# Mutational analysis of a nanobody against a TetR family regulator

The target is a bacterial transcriptional regulator of the TetR family. The site that the nanobody occupies is mostly helical, with a few loop residues.

Target sequence: MGVLADTARTRLQQAAVDLFGERGFDSTTAAEIAARAGVTERTFFRHFADKREVLFDGQAVLLEALLAAIDDIPPDAPPLGTLFRAFRSVCPLLDANRPFSEPRQAVISATPALQERELAKTAALAAALAQALRARGVPDDRAAFAAQIGMAVFAHVTVDWLEKSEPGLTDRLDRAEQDLKTLL

Starting nanobody: QVQLVESGGGLVQAGGSLRLSCAASGFDDFLYRMGWYRQAPGKEREFVAAISVIFGNTYYADSVKGRFTISRDNAKNTVYLQMNSLKPEDTAVYYCAVRVIVVGGVFERVDYWGQGTQVTVSS

Predicted structure:
């Protein structure tokens, strides 16, 4: 058991994903999620602004890990290579979260409003990565370009990985980086 | 589940050296930062040194730069603080701290703390 694996917050998140899969996103209320998680609706709203946000909470912590990885890489490393090193460094974290991420992705894929939210979050991550590259001295246009390419590849690889059992995420990232080079 | 065990504290004369260690066990989560903090009597707990688990970069408080060295044994999840040229001002309880990301739906950052080990530097 991780120390916080059985918190009200994590029980709410698991309950939400389960109910969304069972009944659909639109047919599930915050009250129902709270009841399934064994907490009050007031407790739900203490953690999340609405039922949608249950699926998108925690991306700031993932970004923090990515930015910490980038900060540790020598500043003269190539920008896109820097991003792939950072992506590989968080693969163990993504592997551990796969049992939640698979059903989460299925719910998002079935729900247009959540797909729009997912795209906005992906764009925000790309912008944050571009800013991290700029802070390391990468020119604005090159930083934006590298971040957009890197994030597009990372998102694609992650979704494909969640749909299939093999190969593992690290192997998929390595192959994708190699494929990117051949497309140039 | 997560346990942090500090050792290596004690009494030493000014100018002397001590080596602290912190053995971390019980991790099945993503560990990405380990470090040391200290608290002198009547003062707030303050940062001393940290090491990034991902690529090994080290960070130090200004007051200890050049005198203290943090290092890590990856195989054992053990972090060390080599303290040289000790001063009476270094007298404090030294706490090991680790930063992990816990998985259980969403990602959550959690900090764990050791019980502390006393370092006393006499004049």
């Amino acid at each position: 058991m991780g120390v916080l694996a059985d918190t009200a917050r994590t029980r709410l998140q698991q309950a939400a994903v389960d109910l969304f899969g069972e009944r659909g996103f639109d047919s599930t209320t915050a009250a129902e999620i709270a009841a399934r998680a064994g907490v009050t609706e007031r407790t739900f709203f203490r953690h999340f602004a609405d039922k949608r946000e249950v699926l998108f909470d925690g991306q700031a912590v993932l970004l923090e890990a990515l930015l910490a990885a980038i900060d540790d890489i020598p500043p003269d490393a190539p920008p896109l290579g820097t991003l792939f090193r950072a992506f590989r460094s968080v693969c163990p974290l993504l592997d551990a979260n796969r049992p939640f991420s698979e059903p989460r992705q299925a719910v998002i894929s079935a729900t247009p409003a959540l797909q729009e939210r997912e795209l906005a979050k992906t764009a925000a991550l790309a912008a944050a990565l571009a800013q991290a590259l700029r802070a390391r001295g990468v020119p604005d246009d090159r930083a934006a370009f590298a971040a957009q390419i890197g994030m597009a590849v990372f998102a694609h690889v992650t979704v494909d990985w969640l749909e299939k059992s093999e190969p593992g995420l690290t192997d998929r990232l390595d192959r994708a980086e190699q494929d990117l080079k051949t497309l140039l | 589940q997560v346990q942090l065990v500090e050792s290596g504290g004690g009494l030493v004369q000014a100018g002397g050296s001590l080596r602290l260690s912190c053995a971390a066990s019980g991790f099945d989560d993503f560990l990405y930062r380990m470090g040391w903090y200290r608290q002198a009597p009547g003062k707030e707990r303050e940062f001393v040194a940290a090491i990034s688990v991902i690529f090994g970069n080290t960070y130090y408080a200004d007051s200890v730069k050049g005198r203290f060295t943090i290092s890590r044994d990856n195989a054992k999840n053990t972090v060390y603080l080599q303290m040289n040229s000790l001063k009476p001002e270094d007298t404090a309880v030294y706490y090991c701290a680790v930063r992990v990301i816990v998985v259980g739906g969403v990602f959550e950052r959690v900090d764990y703390w050791g019980q502390g080990t006393q370092v006393t530097v006499s004049s």

All structures and outcomes are computed predictions, and none has been measured in a laboratory. Numbering is sequential along each chain and follows no antibody scheme. Every mutation is in the nanobody, and each variant is built from and compared with the running best, initially the starting design. Only improvements are carried forward.

## CDR3 and the contacts around target D72

As a result of G104T+V110T, predicted affinity decreases sharply. Beforehand, G104 in CDR3 grazes target T10, Q13 and N97, while V110 rests against target L4. The variant cannot be placed reliably on the target, so its contacts offer no explanation.

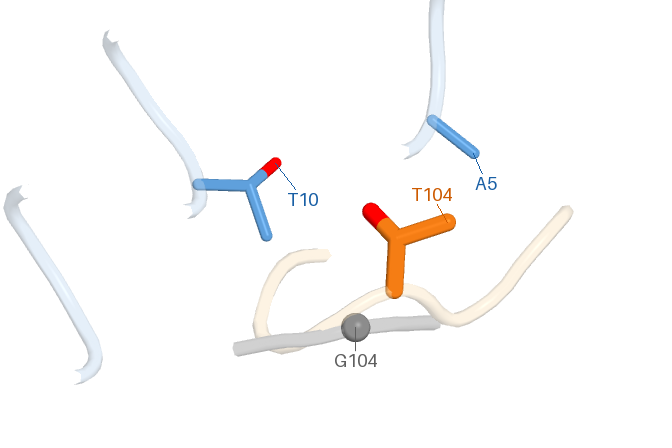
G104T near target A5 and T10, with the old side chain in gray, the new one in orange and target residues in blue. Only one of the repeated predictions is pictured each time, with dashes for its possible hydrogen bonds; the text follows the consensus of the predictions, so the two can differ.

S52D+F55E+Y59L is expected to weaken the complex greatly. All three original CDR2 residues meet target D72: S52 and Y59 through hydrogen bonds, F55 through packing. No dependable pose remains, plausibly because the new carboxylates repel that aspartate.

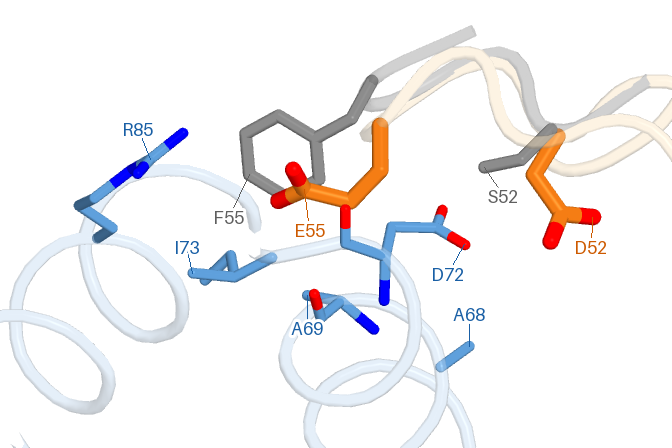
F55E and S52D, laid onto the earlier pose, near target A69, D72 and R85.

G104D appears to compromise predicted binding, and the pose becomes uncertain. This single mutation shows that position 104 matters despite its light contact. The loop may need glycine's small size or backbone freedom.

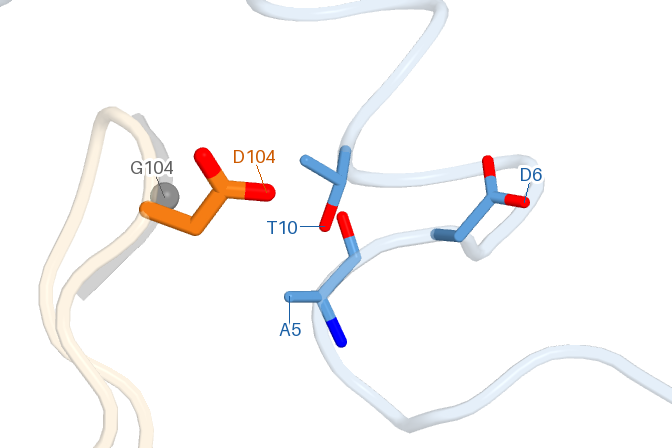
G104D with target A5, D6 and T10.

With D29G+Y59A+V103R, computed affinity falls steeply. D29 has no stable target contact to lose, but alanine removes the Y59 hydroxyl that bonds to target D72, and arginine puts a charge where V103 meets target A96 and N97. The model finds no convincing arrangement, and the effects cannot be separated.

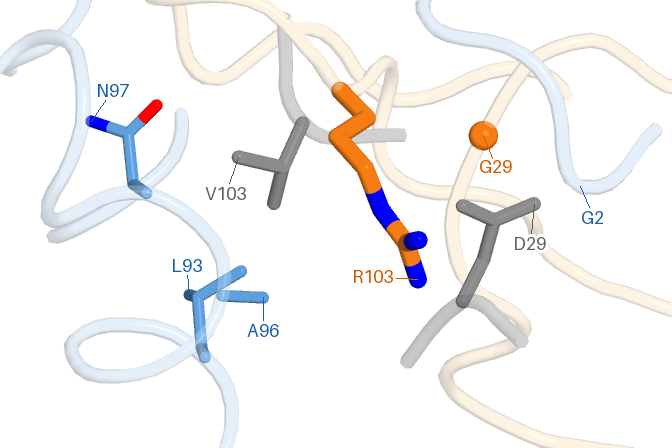
V103R and D29G with target L93, A96 and N97.

E108W+Y112W is expected to leave the complex much weaker. E108 and Y112 originally lie against target L4 and V3, respectively. The bulky indoles may not fit beside this N-terminal segment, although there is no trustworthy pose to confirm it.

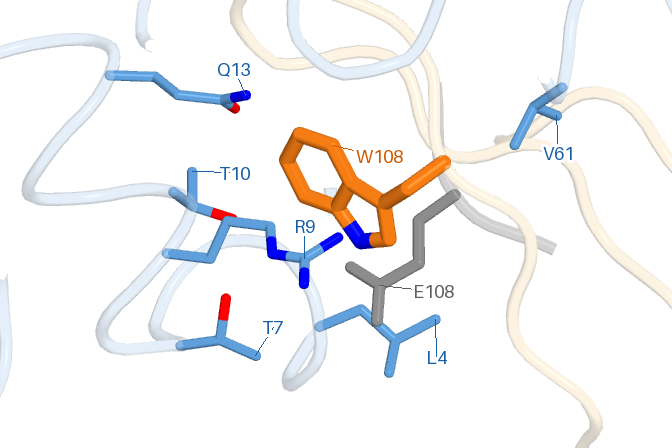
E108W with target L4, R9 and Q13.

In the model, Y32K+F55T+Y112D appears to compromise binding severely. It removes the aromatic rings of Y32, which skims target E64; F55, which covers target A69 and D72; and Y112, which touches target V3. Lost packing is a plausible cause, but the variant's placement is unresolved.

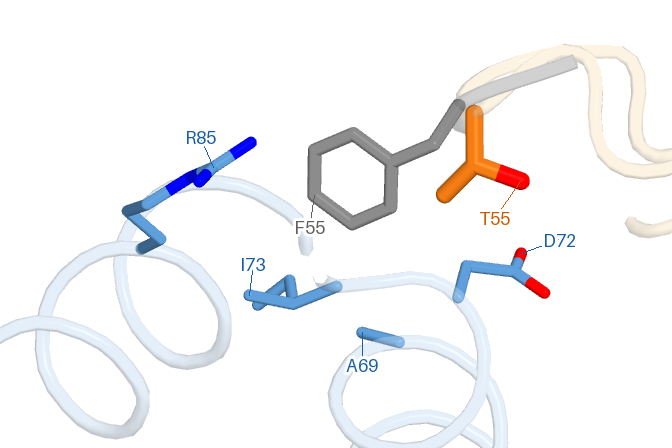
F55T, laid onto the earlier pose, near target A69, D72 and I73.

## The helical face around target V61, E64 and L93

As a result of I54L+R109N, predicted affinity decreases. N109 stays against target V61 but lacks arginine's salt bridge to target E64, and position 54 loses its faint contact with target S89. S52 and Y59 give up their hydrogen bonds to target D72, and new contacts with target A65 and A68 apparently do not compensate.

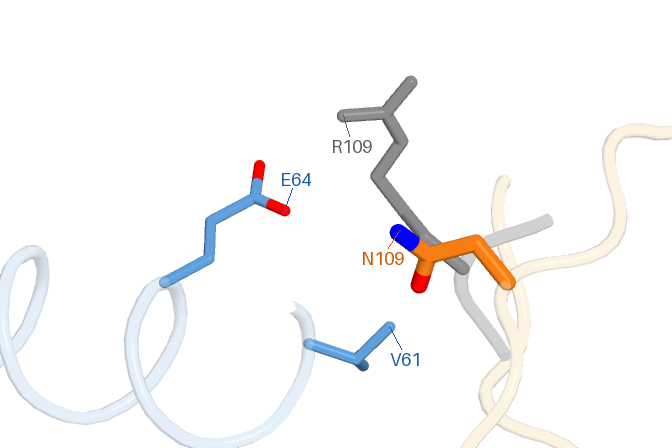
R109N beside target V61 and E64.

I101V+G105A is expected to weaken the complex markedly. In the running best, I101 spans target V61 and L93, and the G105 backbone hydrogen-bonds to target N97. The variant has no reliable pose; valine may reach the hydrophobic patch less well, or alanine may strain the loop.

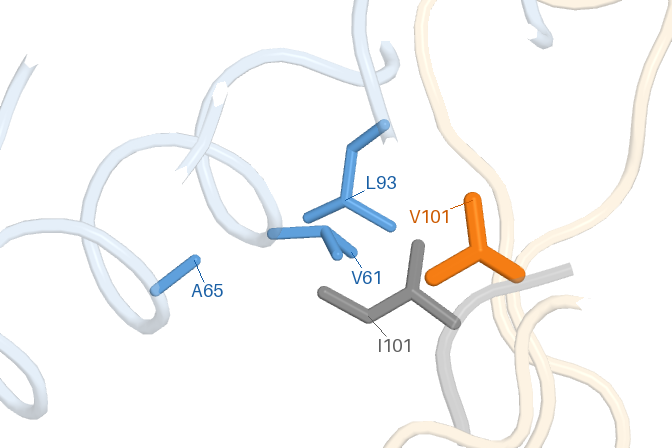
I101V with target V61, A65 and L93.

Y32Q+V102N appears to impair modelled binding. Q32, like the tyrosine before it, only brushes the target helix bearing E64. Position 102 moves from target L4 to target L93 and N97, suggesting a less favorable CDR3 arrangement, even though F30 gains contact with target P92.

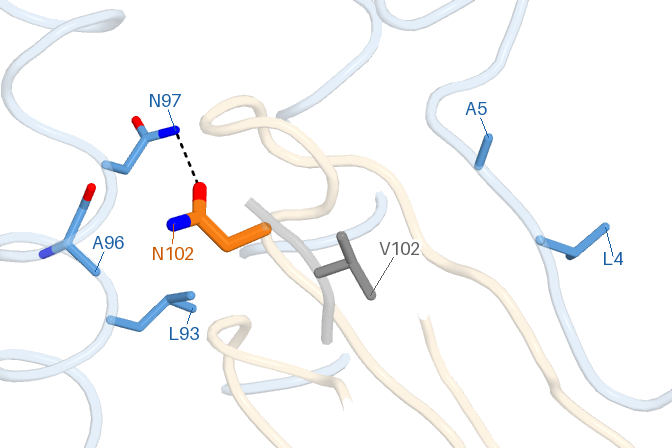
V102N with target L4, L93 and N97.

As a result of F107L+R109F, predicted affinity increases, and this variant becomes the running best. L107 retains target V61, L93 and N97 but no longer reaches L62 or L94. F109 replaces the salt bridge with packing across target V61 and E64, where a ring may suit the nonpolar parts of both side chains. Elsewhere, F30 gains target P92, Y32 gains target A65, and the V106 backbone bonds to target R9, while the S52 and Y59 bonds to target D72 disappear. Neither mutation can be credited alone.

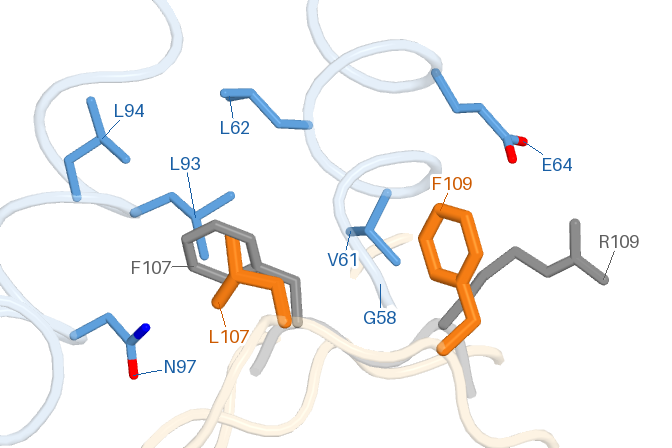
F107L and R109F with target V61, E64, L93 and N97.

I101L+V103L+V106W is expected to weaken the complex. L101 leaves target V61 for A96 and N97 while keeping L93, and L103 withdraws from target N97. W106 reaches target F56, Q59 and R104 but loses the backbone bond to target R9. The G104 backbone also loses a bond to target N97, and F109 parts from target E64, so the new side chains seem to displace the loop.

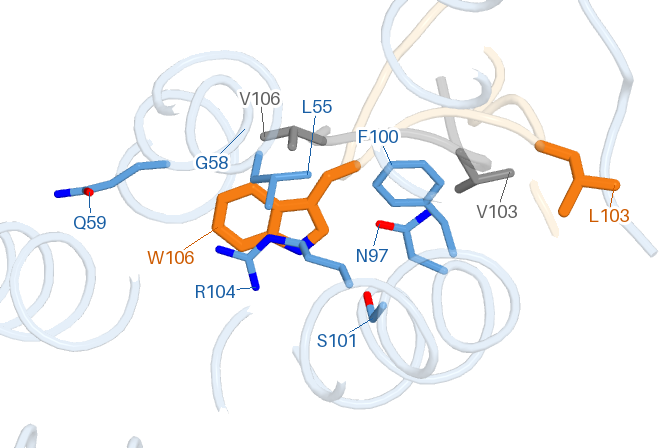
V106W and V103L with target Q59, N97, F100 and R104.

Y32W+I54Q appears to boost predicted binding, and both mutations are carried forward. W32 keeps target E64 and A65 and extends to A68, a helical turn further along. Q54 hydrogen-bonds to the backbone of target S89, which isoleucine only grazes. Either gain may outweigh the lost contact between N57 and target D72.

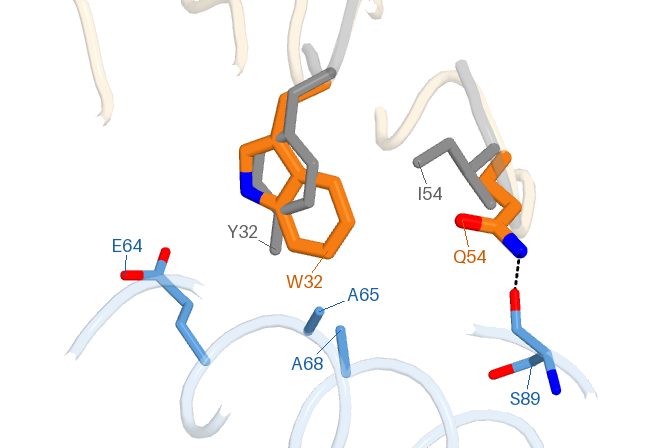
Y32W and I54Q with target E64, A65, A68 and S89.

## The CDR3 tip near target Q13, N97 and F100

With W32V+G104Y, computed affinity drops substantially, and no credible pose emerges. Valine probably cannot cover target E64, A65 and A68 as tryptophan does. Tyrosine adds bulk where the G104 backbone bonds to target N97, consistent with a need for glycine there.

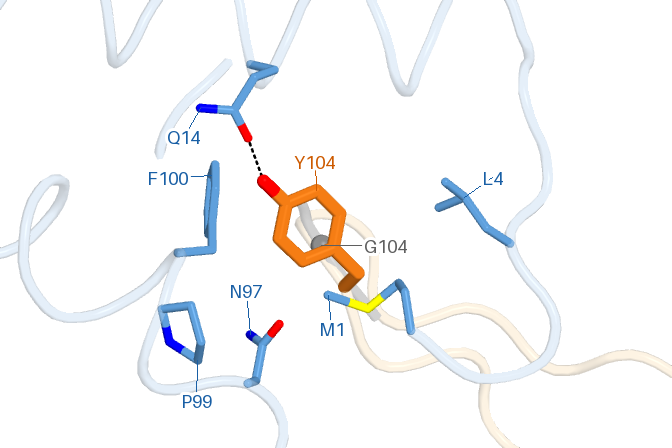
G104Y with target N97, P99 and F100.

G105Q+L107F+Y112F is expected to loosen the complex. Q105 exchanges the backbone bond to target N97 for hydrogen bonds to target Q14 and R104. F107 regains target L94, and position 112 has no lasting contact before or after. Meanwhile, V106 loses its backbone bonds to target R9 and Q13, suggesting that the new contacts come at the cost of the tip's anchoring.

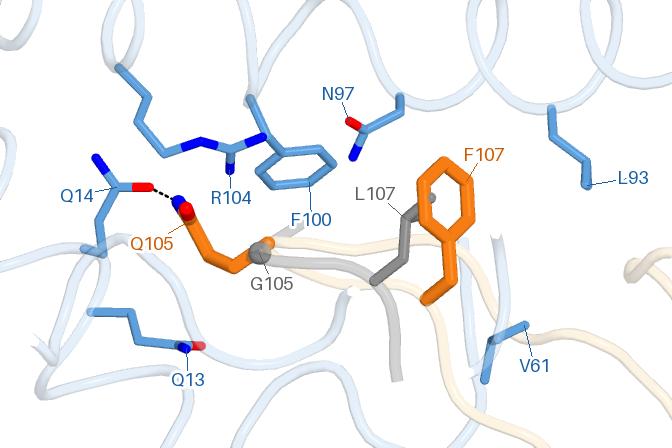
L107F and G105Q with target Q14, L93, N97 and R104.

In the model, G104P+F109R appears to compromise binding heavily. P104 touches target N97, P99 and F100 but loses the backbone bond to N97, perhaps because proline restricts the backbone and lacks an amide hydrogen. R109 restores the salt bridge to target E64. Despite some new contacts elsewhere, W32 loses target A68, Q54 loses target S89, and F55 loses target D72.

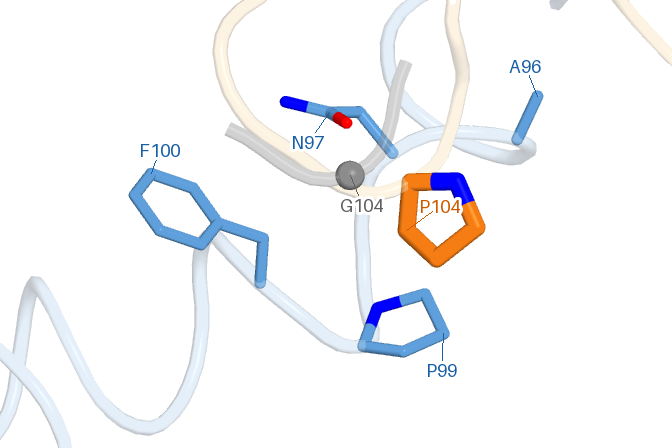
G104P with target A96, N97, P99 and F100.

As a result of W32F+V106P+E108R, predicted affinity increases, giving a new running best. F32 covers the same target residues as tryptophan. P106 sits against target Q13, D57 and F100 without valine's backbone bonds to target R9 and Q13, and V103 gains target A96. R108 forfeits glutamate's salt bridge to target R9 and makes only glancing contact. These contacts do not readily explain the gain, though proline may stiffen the loop in a suitable shape.

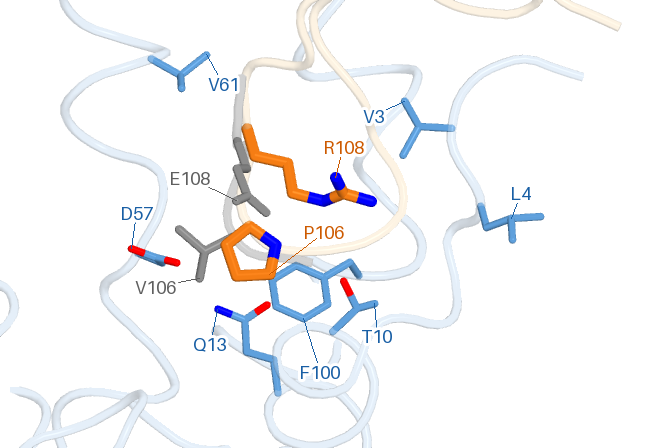
V106P and E108R with target T10, Q13, D57 and F100.

## The CDR2 edge near target D71

N57V is expected to strengthen the complex, and it is retained. N57 hydrogen-bonds to target D71 and the backbone of target A68, and touches target D72. V57 gives up those bonds and lies against both aspartates, while Y59 gains packing with target D71. Valine's shape may suit this helical surface better than asparagine's hydrogen bonds do.

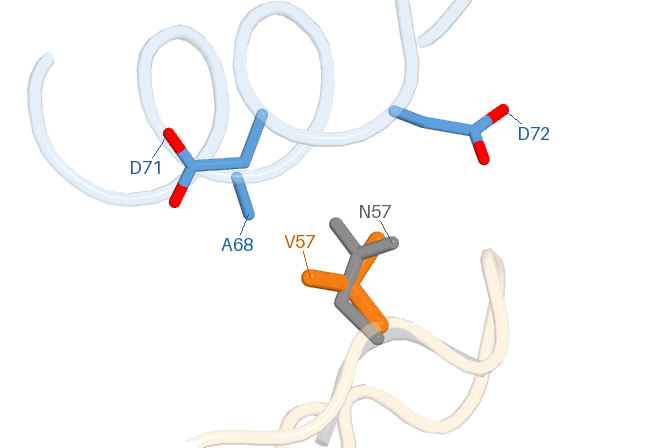
N57V with target A68, D71 and D72.

## The interface as a whole

The best design overall carries Y32F+I54Q+N57V+V106P+F107L+E108R+R109F. It is predicted to bind far better than the starting nanobody, with a confidently modelled interface.

Final nanobody: QVQLVESGGGLVQAGGSLRLSCAASGFDDFLFRMGWYRQAPGKEREFVAAISVQFGVTYYADSVKGRFTISRDNAKNTVYLQMNSLKPEDTAVYYCAVRVIVVGGPLRFVDYWGQGTQVTVSS

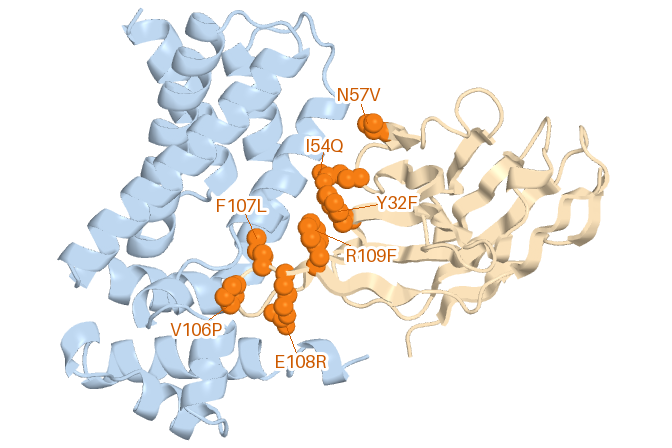
The final complex, with the target in pale blue, the nanobody in pale orange and side chains that differ from the start as orange spheres.

The predictions favor hydrophobic coverage of the target's helices. Nanobody I101, L107 and F109 gather around target V61, while F30 and V103 cover the target's P92 to N97 stretch. An aromatic residue at nanobody position 32 suits target E64, A65 and A68. Nanobody R33 and R99 supply salt bridges to target E64, so position 109 need not be charged.

At the CDR3 tip, the predictions favor glycines at 104 and 105, with their backbones bonded to target N97, and they accommodate proline at 106. In CDR2, they favor glutamine at 54 to reach the target S89 backbone, aromatic rings at 55 and 59, and a compact nonpolar residue at 57.

The clearest change to avoid is replacing G104, since every variant that does so lowers predicted affinity. Acidic residues facing target D72, nonaromatic residues at nanobody position 32 and added tryptophans in CDR3 also look unfavorable, although that evidence comes only from combined mutations.